# Shaping a nanobody against a Pseudomonas DUF2300 protein

A proline sits in a loop of the target, a DUF2300 domain-containing protein from Pseudomonas. Together with a second loop and nearby helices, it forms the site that this nanobody approaches.

Target sequence: MDNPVASCEALPAAQDWLQKQRRGWRQRLESEVGYNEVNTFAVCRLAFGNPYVDRERQRIYVRGVLSLQDRLDLTHEYLHLAFDAHPNGQDETYIEGLARHLLLE

Starting nanobody: QVQLQESGGGLVQAGESLRLSCAASGGISSINVMGWFRQAPGKEREFVASIYWSNGASYAMDFVKGRFTISRDNSKNTLYLQMNSLKPEDTAVYYCAATRSIFMSKNSDSYDYWGQGTQVTVSS

Predicted complex (target, then binder):
């Protein structure tokens, strides 16, 4: 495993949390244009740096799920995957705004 | 108070075009998204297309994609819907809507301001 392709150390608690939230958000998010619910993804441990997604492998890299910031990060990255077809789906301000709407409102 | 006024509806034959306009006035600086809905007799109000006012990024439903184009002219505070290749199933009252929300919703309940509607009738 010498190539720079990141491996995936699973985060089962974060995976389970996101799957539960995804189902709870379904009705709200389906009302937004361009939402395509992502049912198959892995949540992987991020050792350092900023959270991100690997779209090719459908992996979300985050530090965990315990803090509110961890949950915001996880939600934010999921929304990048699910809103790929939205006109602002790659806009960090829009995606963060939606993530905060889902978790804090 | 934001006010929206549609115009440009009418009776046309299938295959023809119409351009709808929606003039916005009042406190329009707070509007983030504007869009078009339509309501055919006996049906629920249906999202057609919308646009971010600031940057013009837009979305249109698949049932009109390639035939209808949403656009805006910020200098005239006017939203447009260019409707080409009209079909009888496009017959409806078309409504202009606007919201202060950053969210581009298909749900009519999410829009704060509405016009009175303009009738589009497409005969076969």
């Amino acid at each position: 495993m010498d190539n720079p392709v990141a491996s995936c150390e699973a985060l089962p608690a974060a995976q389970d949390w996101l799957q539960k939230q995804r189902r709870g958000w379904r009705q709200r998010l389906e009302s937004e244009v361009g939402y395509n619910e992502v049912n198959t993804f892995a949540v992987c441990r991020l050792a350092f740096g900023n959270p991100y997604v690997d779209r090719e492998r459908q992996r979300i890299y985050v530090r965990g799920v315990l803090s509110l910031q961890d949950r915001l990060d996880l939600t934010h990255e999921y929304l990048h995957l699910a809103f790929d077809a939205h006109p602002n789906g790659q806009d960090e301000t829009y995606i963060e705004g939606l993530a905060r709407h889902l978790l804090l409102e | 108070q934001v006010q929206l006024q549609e115009s440009g509806g009418g009776l046309v034959q299938a295959g023809e075009s119409l351009r709808l306009s929606c003039a916005a006035s009042g406190g329009i600086s707070s509007i983030n998204v504007m869009g078009w809905f339509r309501q055919a007799p006996g049906k629920e109000r249906e999202f057609v297309a919308s646009i971010y006012w600031s940057n013009g990024a837009s979305y249109a439903m698949d049932f009109v994609k390639g035939r209808f184009t949403i656009s805006r002219d910020n200098s005239k505070n006017t939203l447009y819907l260019q409707m080409n290749s009209l079909k009888p199933e496009d017959t409806a009252v078309y409504y202009c809507a606007a919201t202060r929300s950053i969210f581009m919703s298909k749900n009519s309940d999410s829009y704060d301001y509405w016009g009175q509607g303009t009738q589009v009738t497409v005969s076969s």

All structures and outcomes here are computed predictions, and measured binding could differ. Numbering runs sequentially along each chain, without an antibody scheme. Every substitution is in the binder and is made on the parent sequence, meaning the best design so far.

At the start, the binder's CDR2 loop lays Tyr52 and Tyr59 against that proline, target Pro87. CDR3 follows the target from Glu30 to Val33 and reaches the helix carrying Leu98, while framework Phe47 also rests on target Val33.

## CDR3 along the Val33 loop

What happens when M104A/N107G trims two CDR3 side chains? The design is predicted to bind far worse. In the parent sequence, Met104 lies against target Val33 and Pro87, and its backbone hydrogen-bonds to Glu32 and Val33, whereas Asn107 only grazes target Ser31. The variant cannot be placed reliably, so lost hydrophobic packing is only a plausible cause.

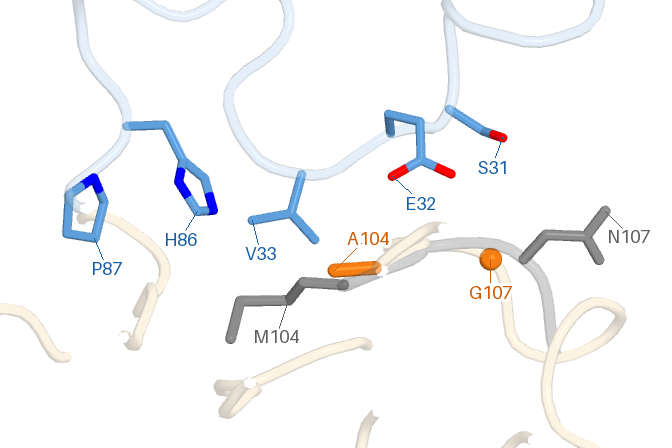
M104A/N107G near target Ser31, Val33 and Pro87, with old side chains gray, new ones orange and target residues blue. Dashes in these pictures mark polar contacts in a single prediction; only those that persist from model to model count as bonds in the text.

Can glutamine stand in for methionine, as in M104Q/S105G? Predicted binding is far worse, with no dependable arrangement on the target. Glutamine has similar length but a polar tip, and glycine removes the Ser105 hydroxyl that bonds to the backbone of target Ser31.

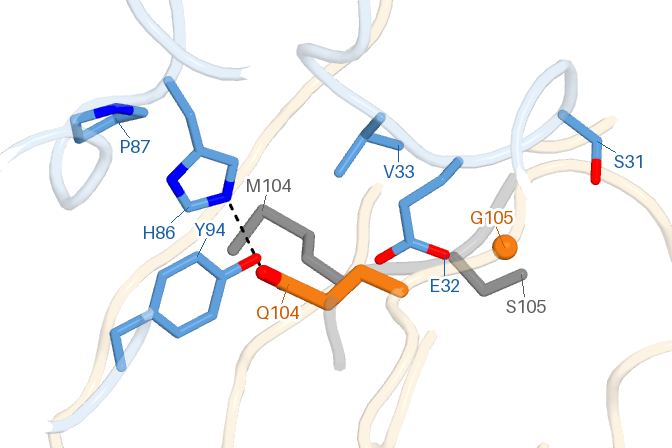
M104Q/S105G beside target Ser31, Glu32, Val33 and Pro87.

How does the smaller pair M104A/S105G fare? It too is predicted to bind far worse, and its position is uncertain. Alanine probably cannot fill the space between target Val33 and Pro87, and glycine may loosen the loop.

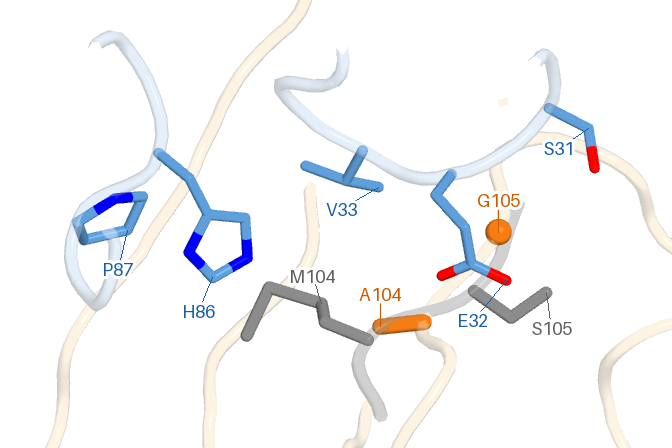
M104A/S105G with target Ser31, Val33 and Pro87.

What about a long, charged side chain, in M104R/S105G? The prediction is much worse binding, without a settled placement. Arginine has reach, but would bring charge to a nonpolar patch, and the serine hydroxyl is again missing.

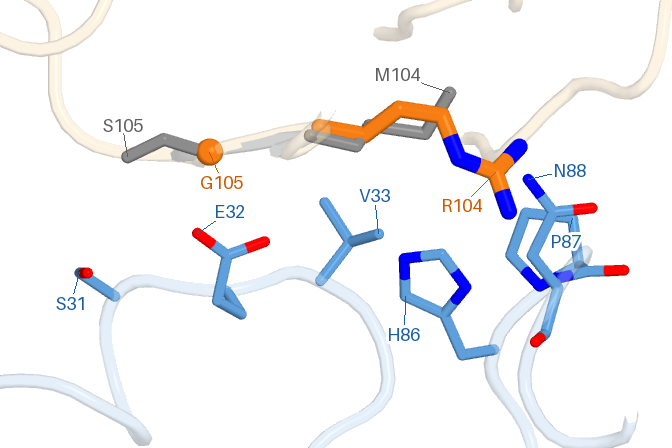
M104R/S105G laid onto the parent's pose, near target Ser31, Val33 and Pro87.

## CDR2 and CDR3 around Pro87

Does Y52R/N107D, with a new charge in each loop, suit the site? This design is predicted to bind far worse. The parent's Tyr52 rests against target His86, Pro87 and Asn88, and aromatic rings often stack well on proline. Arginine may not reproduce that fit, though no trustworthy complex shows what either new residue does.

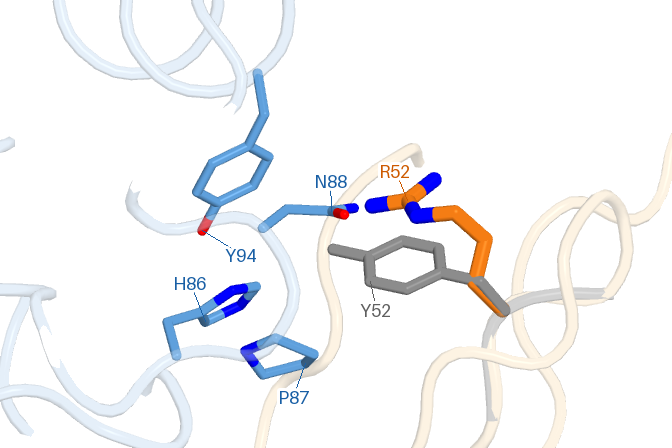
Y52R laid onto the parent's pose, beside target His86, Pro87 and Asn88.

What follows when Y52D/F103M replaces a ring in each loop? Binding is expected to be far worse. Besides Tyr52, the binder gives up Phe103, which touches target Glu32, Tyr94, Leu98 and His101. No clear binding mode emerges, and either loss could be responsible.

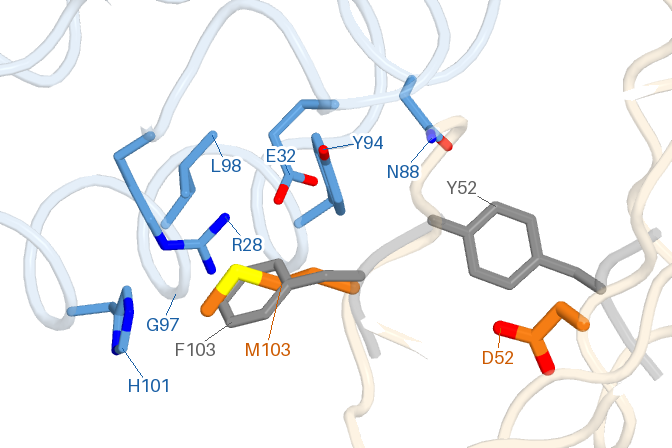
Y52D/F103M among target Glu32, Asn88, Tyr94, Leu98 and His101.

Would the hydrophobic CDR2 pair Y52M/A57V serve? It is predicted to bind far worse and has no reliable placement. Ala57 only brushes target Pro87, so valine might crowd that spot, or flexible methionine might be a poor substitute for a flat ring.

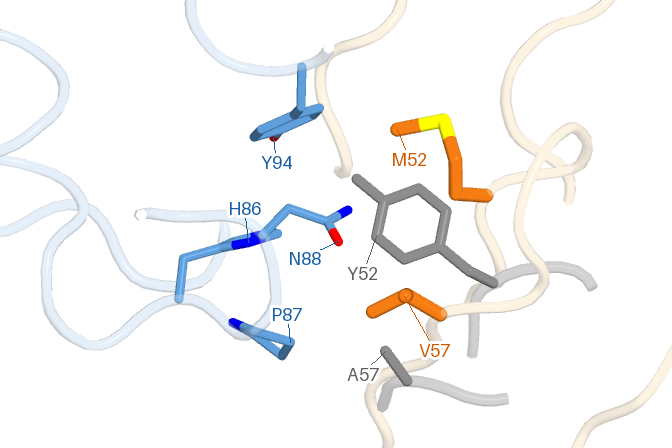
Y52M/A57V near target His86, Pro87 and Asn88.

And if Y52R/M104A combines two substitutions already seen? The design is again predicted to bind far worse. Both original side chains lean on target Pro87, so the proline presumably loses support from both loops, although the new contacts cannot be determined.

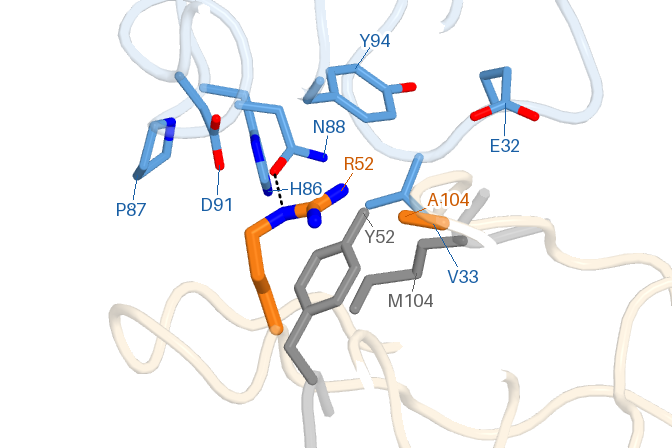
Y52R/M104A around target Val33, His86, Pro87 and Asp91.

How does CDR2 respond when Y52M/Y59I makes both tyrosines aliphatic? Far worse binding is predicted, and the docking is uncertain. Tyr59 spans the target's two loops, touching Val33, Gly34 and Pro87, and isoleucine may be too short to do so.

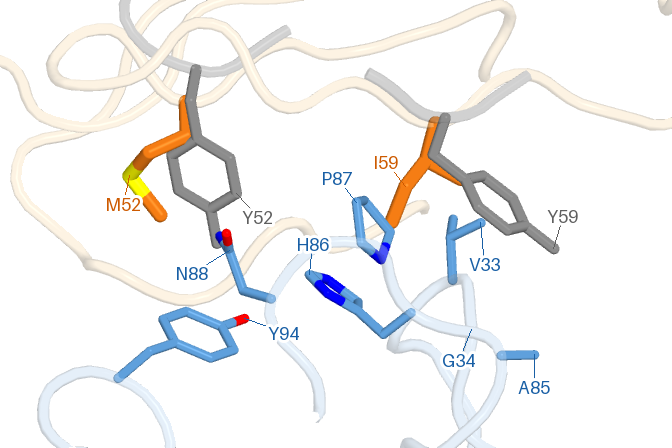
Y52M/Y59I with target Val33, Gly34, His86 and Pro87.

Is there a place for charge and bulk in CDR3, through M104K/S105F? This pair is predicted to bind far worse, with no convincing complex. Lysine would put charge beside target Val33, while phenylalanine cannot make serine's side-chain hydrogen bond.

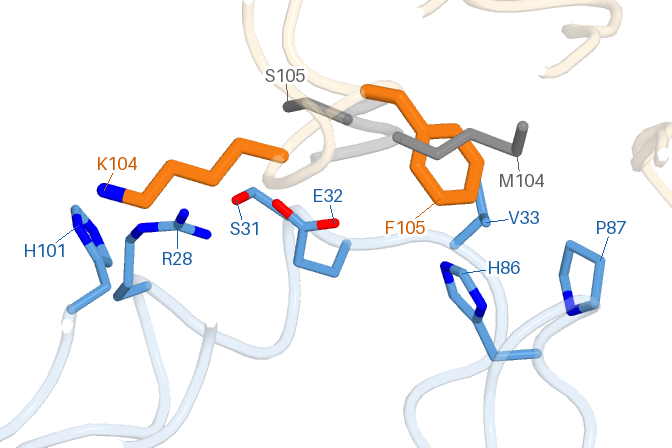
M104K/S105F laid onto the parent's pose, near target Ser31, Val33 and Pro87.

## The helical face and the adjoining loops

What do the added rings of S58Y/I102F bring? The design is predicted to bind worse. In CDR2, Tyr58 skims target Pro87 just as serine does. In CDR3, Phe102 settles on target Tyr94, Gly97 and Leu98, where isoleucine hardly reaches Tyr94. However, binder Tyr59 loses target Gly34, Phe103 loses target Tyr94, and Lys106 loses its hydrogen bond to the backbone of target Glu30. The new packing may come at its neighbors' expense.

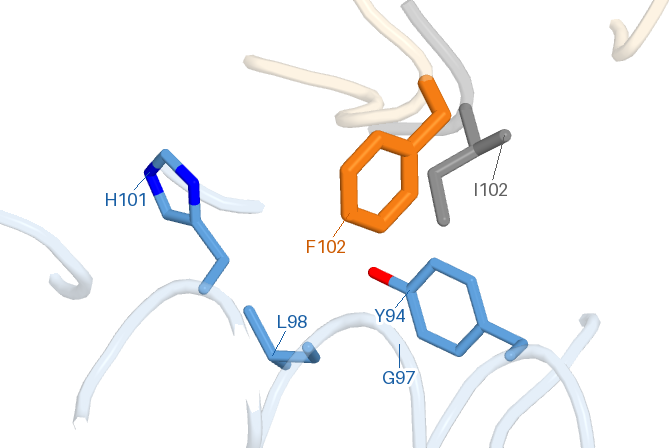
I102F against target Tyr94, Gly97, Leu98 and His101.

What if A57R/S110E puts a positive charge in CDR2 and a negative one in CDR3? This design is predicted to bind better and becomes the parent sequence. Arg57 lies along target Pro87, hydrogen-bonds to Asn88 and forms a salt bridge with Asp91, well beyond alanine's reach. Glu110, like the serine before it, has no lasting contact in this model.

Nearby, binder Tyr52 gains packing and a hydrogen bond with target Tyr94, and Asn55 bonds to target Asn88. In exchange, binder Tyr59, Phe103 and Ser105 lose their respective contacts with target Gly34, Tyr94 and the Ser31 backbone. The contacts suggest a role for arginine, but neither substitution is tested alone.

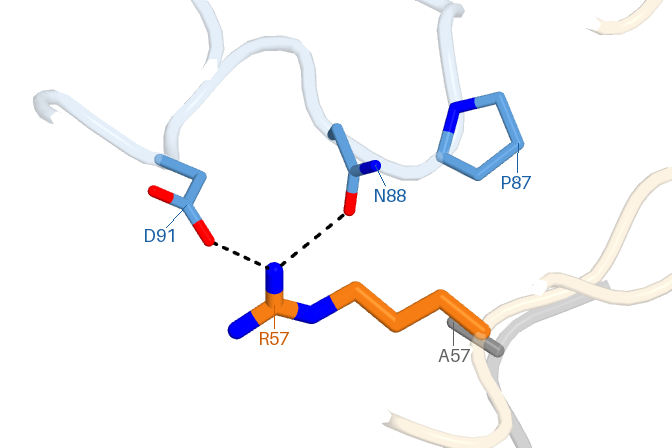
A57R beside target Pro87, Asn88 and Asp91.

With A57R/S110E carried forward, how does Y52N/M104P do? It is predicted to bind far worse and cannot be positioned with confidence. Asparagine replaces a tyrosine that now hydrogen-bonds to target His86 and Tyr94. Proline lacks a backbone NH and restricts the loop, which could disrupt the bonds to target Glu32 and Val33.

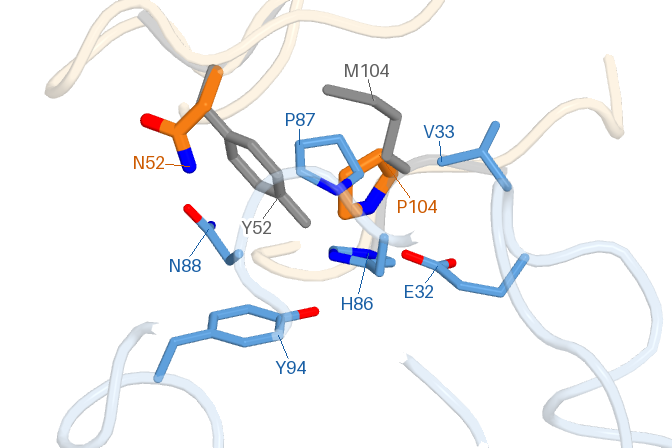
Y52N/M104P laid onto the parent's pose, near target Glu32, Val33, His86 and Tyr94.

Can S58R/F103L trade on another CDR2 arginine and a smaller CDR3 side chain? Predicted binding is far worse, and the geometry is unresolved. The parent's Phe103 sits among target Arg28, Glu32, Leu98 and His101. Leucine may cover too little of this surface, though Arg58 could also contribute.

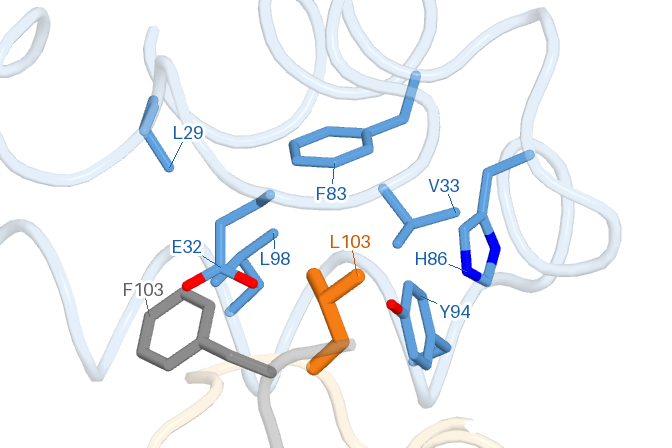
F103L with target Leu29, Glu32, Tyr94 and Leu98.

What comes of enlarging two CDR3 side chains with F103W/N107K? The design is predicted to bind better, and both substitutions join the parent sequence. Trp103 keeps phenylalanine's partners and adds target Leu29 and Leu102, suggesting a fuller fit between the helices. Lys107 rests against target Ser31, which asparagine only grazes. Binder Tyr59 also regains target Gly34, and Ser105 its bond to the Ser31 backbone. The benefit cannot be assigned to either substitution alone.

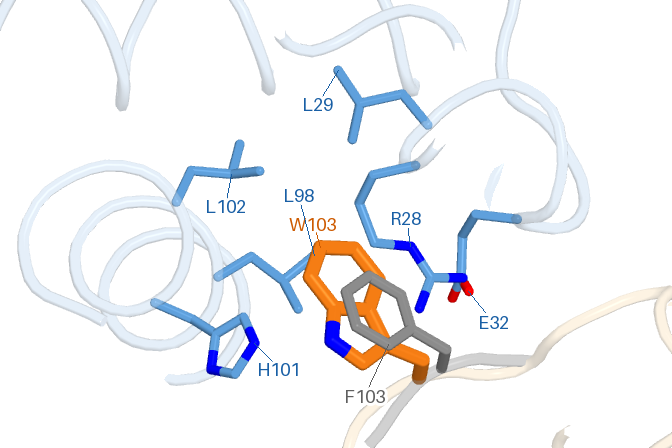
F103W among target Arg28, Leu29, Glu32, Leu98, His101 and Leu102.

How do the shorter, neutral side chains of R57N/K107T compare? This design is predicted to bind worse, so the parent sequence stays. Asn57 still touches target Pro87 and bonds to Asn88, even adding a hydrogen bond to the Pro87 backbone, but the salt bridge with Asp91 is gone. Thr107 scarcely reaches target Ser31. Lost charge, lost reach or both may explain the result.

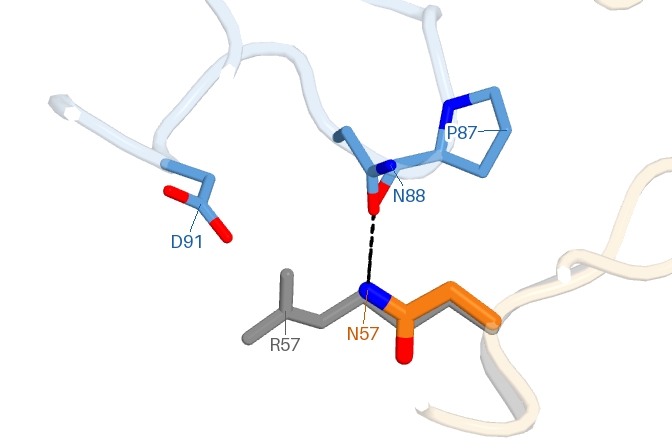
R57N beside target Pro87, Asn88 and Asp91.

## The whole interface

The best design carries A57R/F103W/N107K/S110E and is predicted to bind far better than the start, with moderate confidence in its modelled interface. In this complex, binder Glu110 forms a salt bridge with target Arg28, and binder Ile102 lies against target Leu98 and His101.

Final nanobody: QVQLQESGGGLVQAGESLRLSCAASGGISSINVMGWFRQAPGKEREFVASIYWSNGRSYAMDFVKGRFTISRDNSKNTLYLQMNSLKPEDTAVYYCAATRSIWMSKKSDEYDYWGQGTQVTVSS

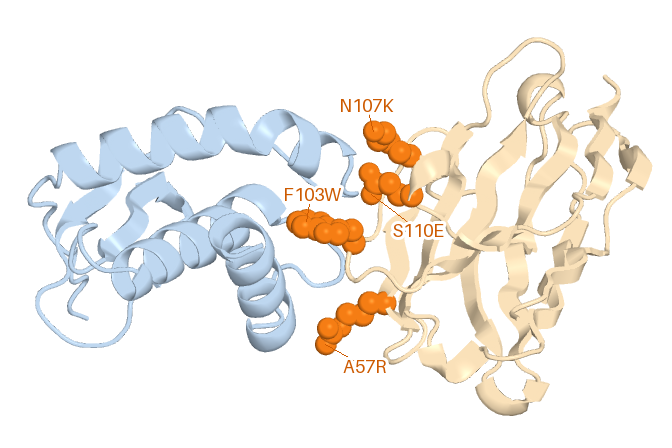
The final complex, with the target pale blue, the binder pale orange and side chains that differ from the start as orange spheres.

The predictions favor a binder that surrounds target Val33 and Pro87 with aromatic and nonpolar side chains: Phe47, Tyr52, Tyr59 and Met104. Alongside them, Ser105 and the backbones of Met104 and Lys106 hydrogen-bond to the target from Ser31 to Val33. The favored combination also has a large aromatic at 103 between the helices, a long positive side chain at 57 reaching target Asp91, lysine at 107 and glutamate at 110.

The predictions argue against replacing Tyr52 or Met104, giving up the ring at 103, shortening 57 and 107 together, or adding rings at 58 and 102 together. Because every design changes two residues, each preference at a single position remains an inference.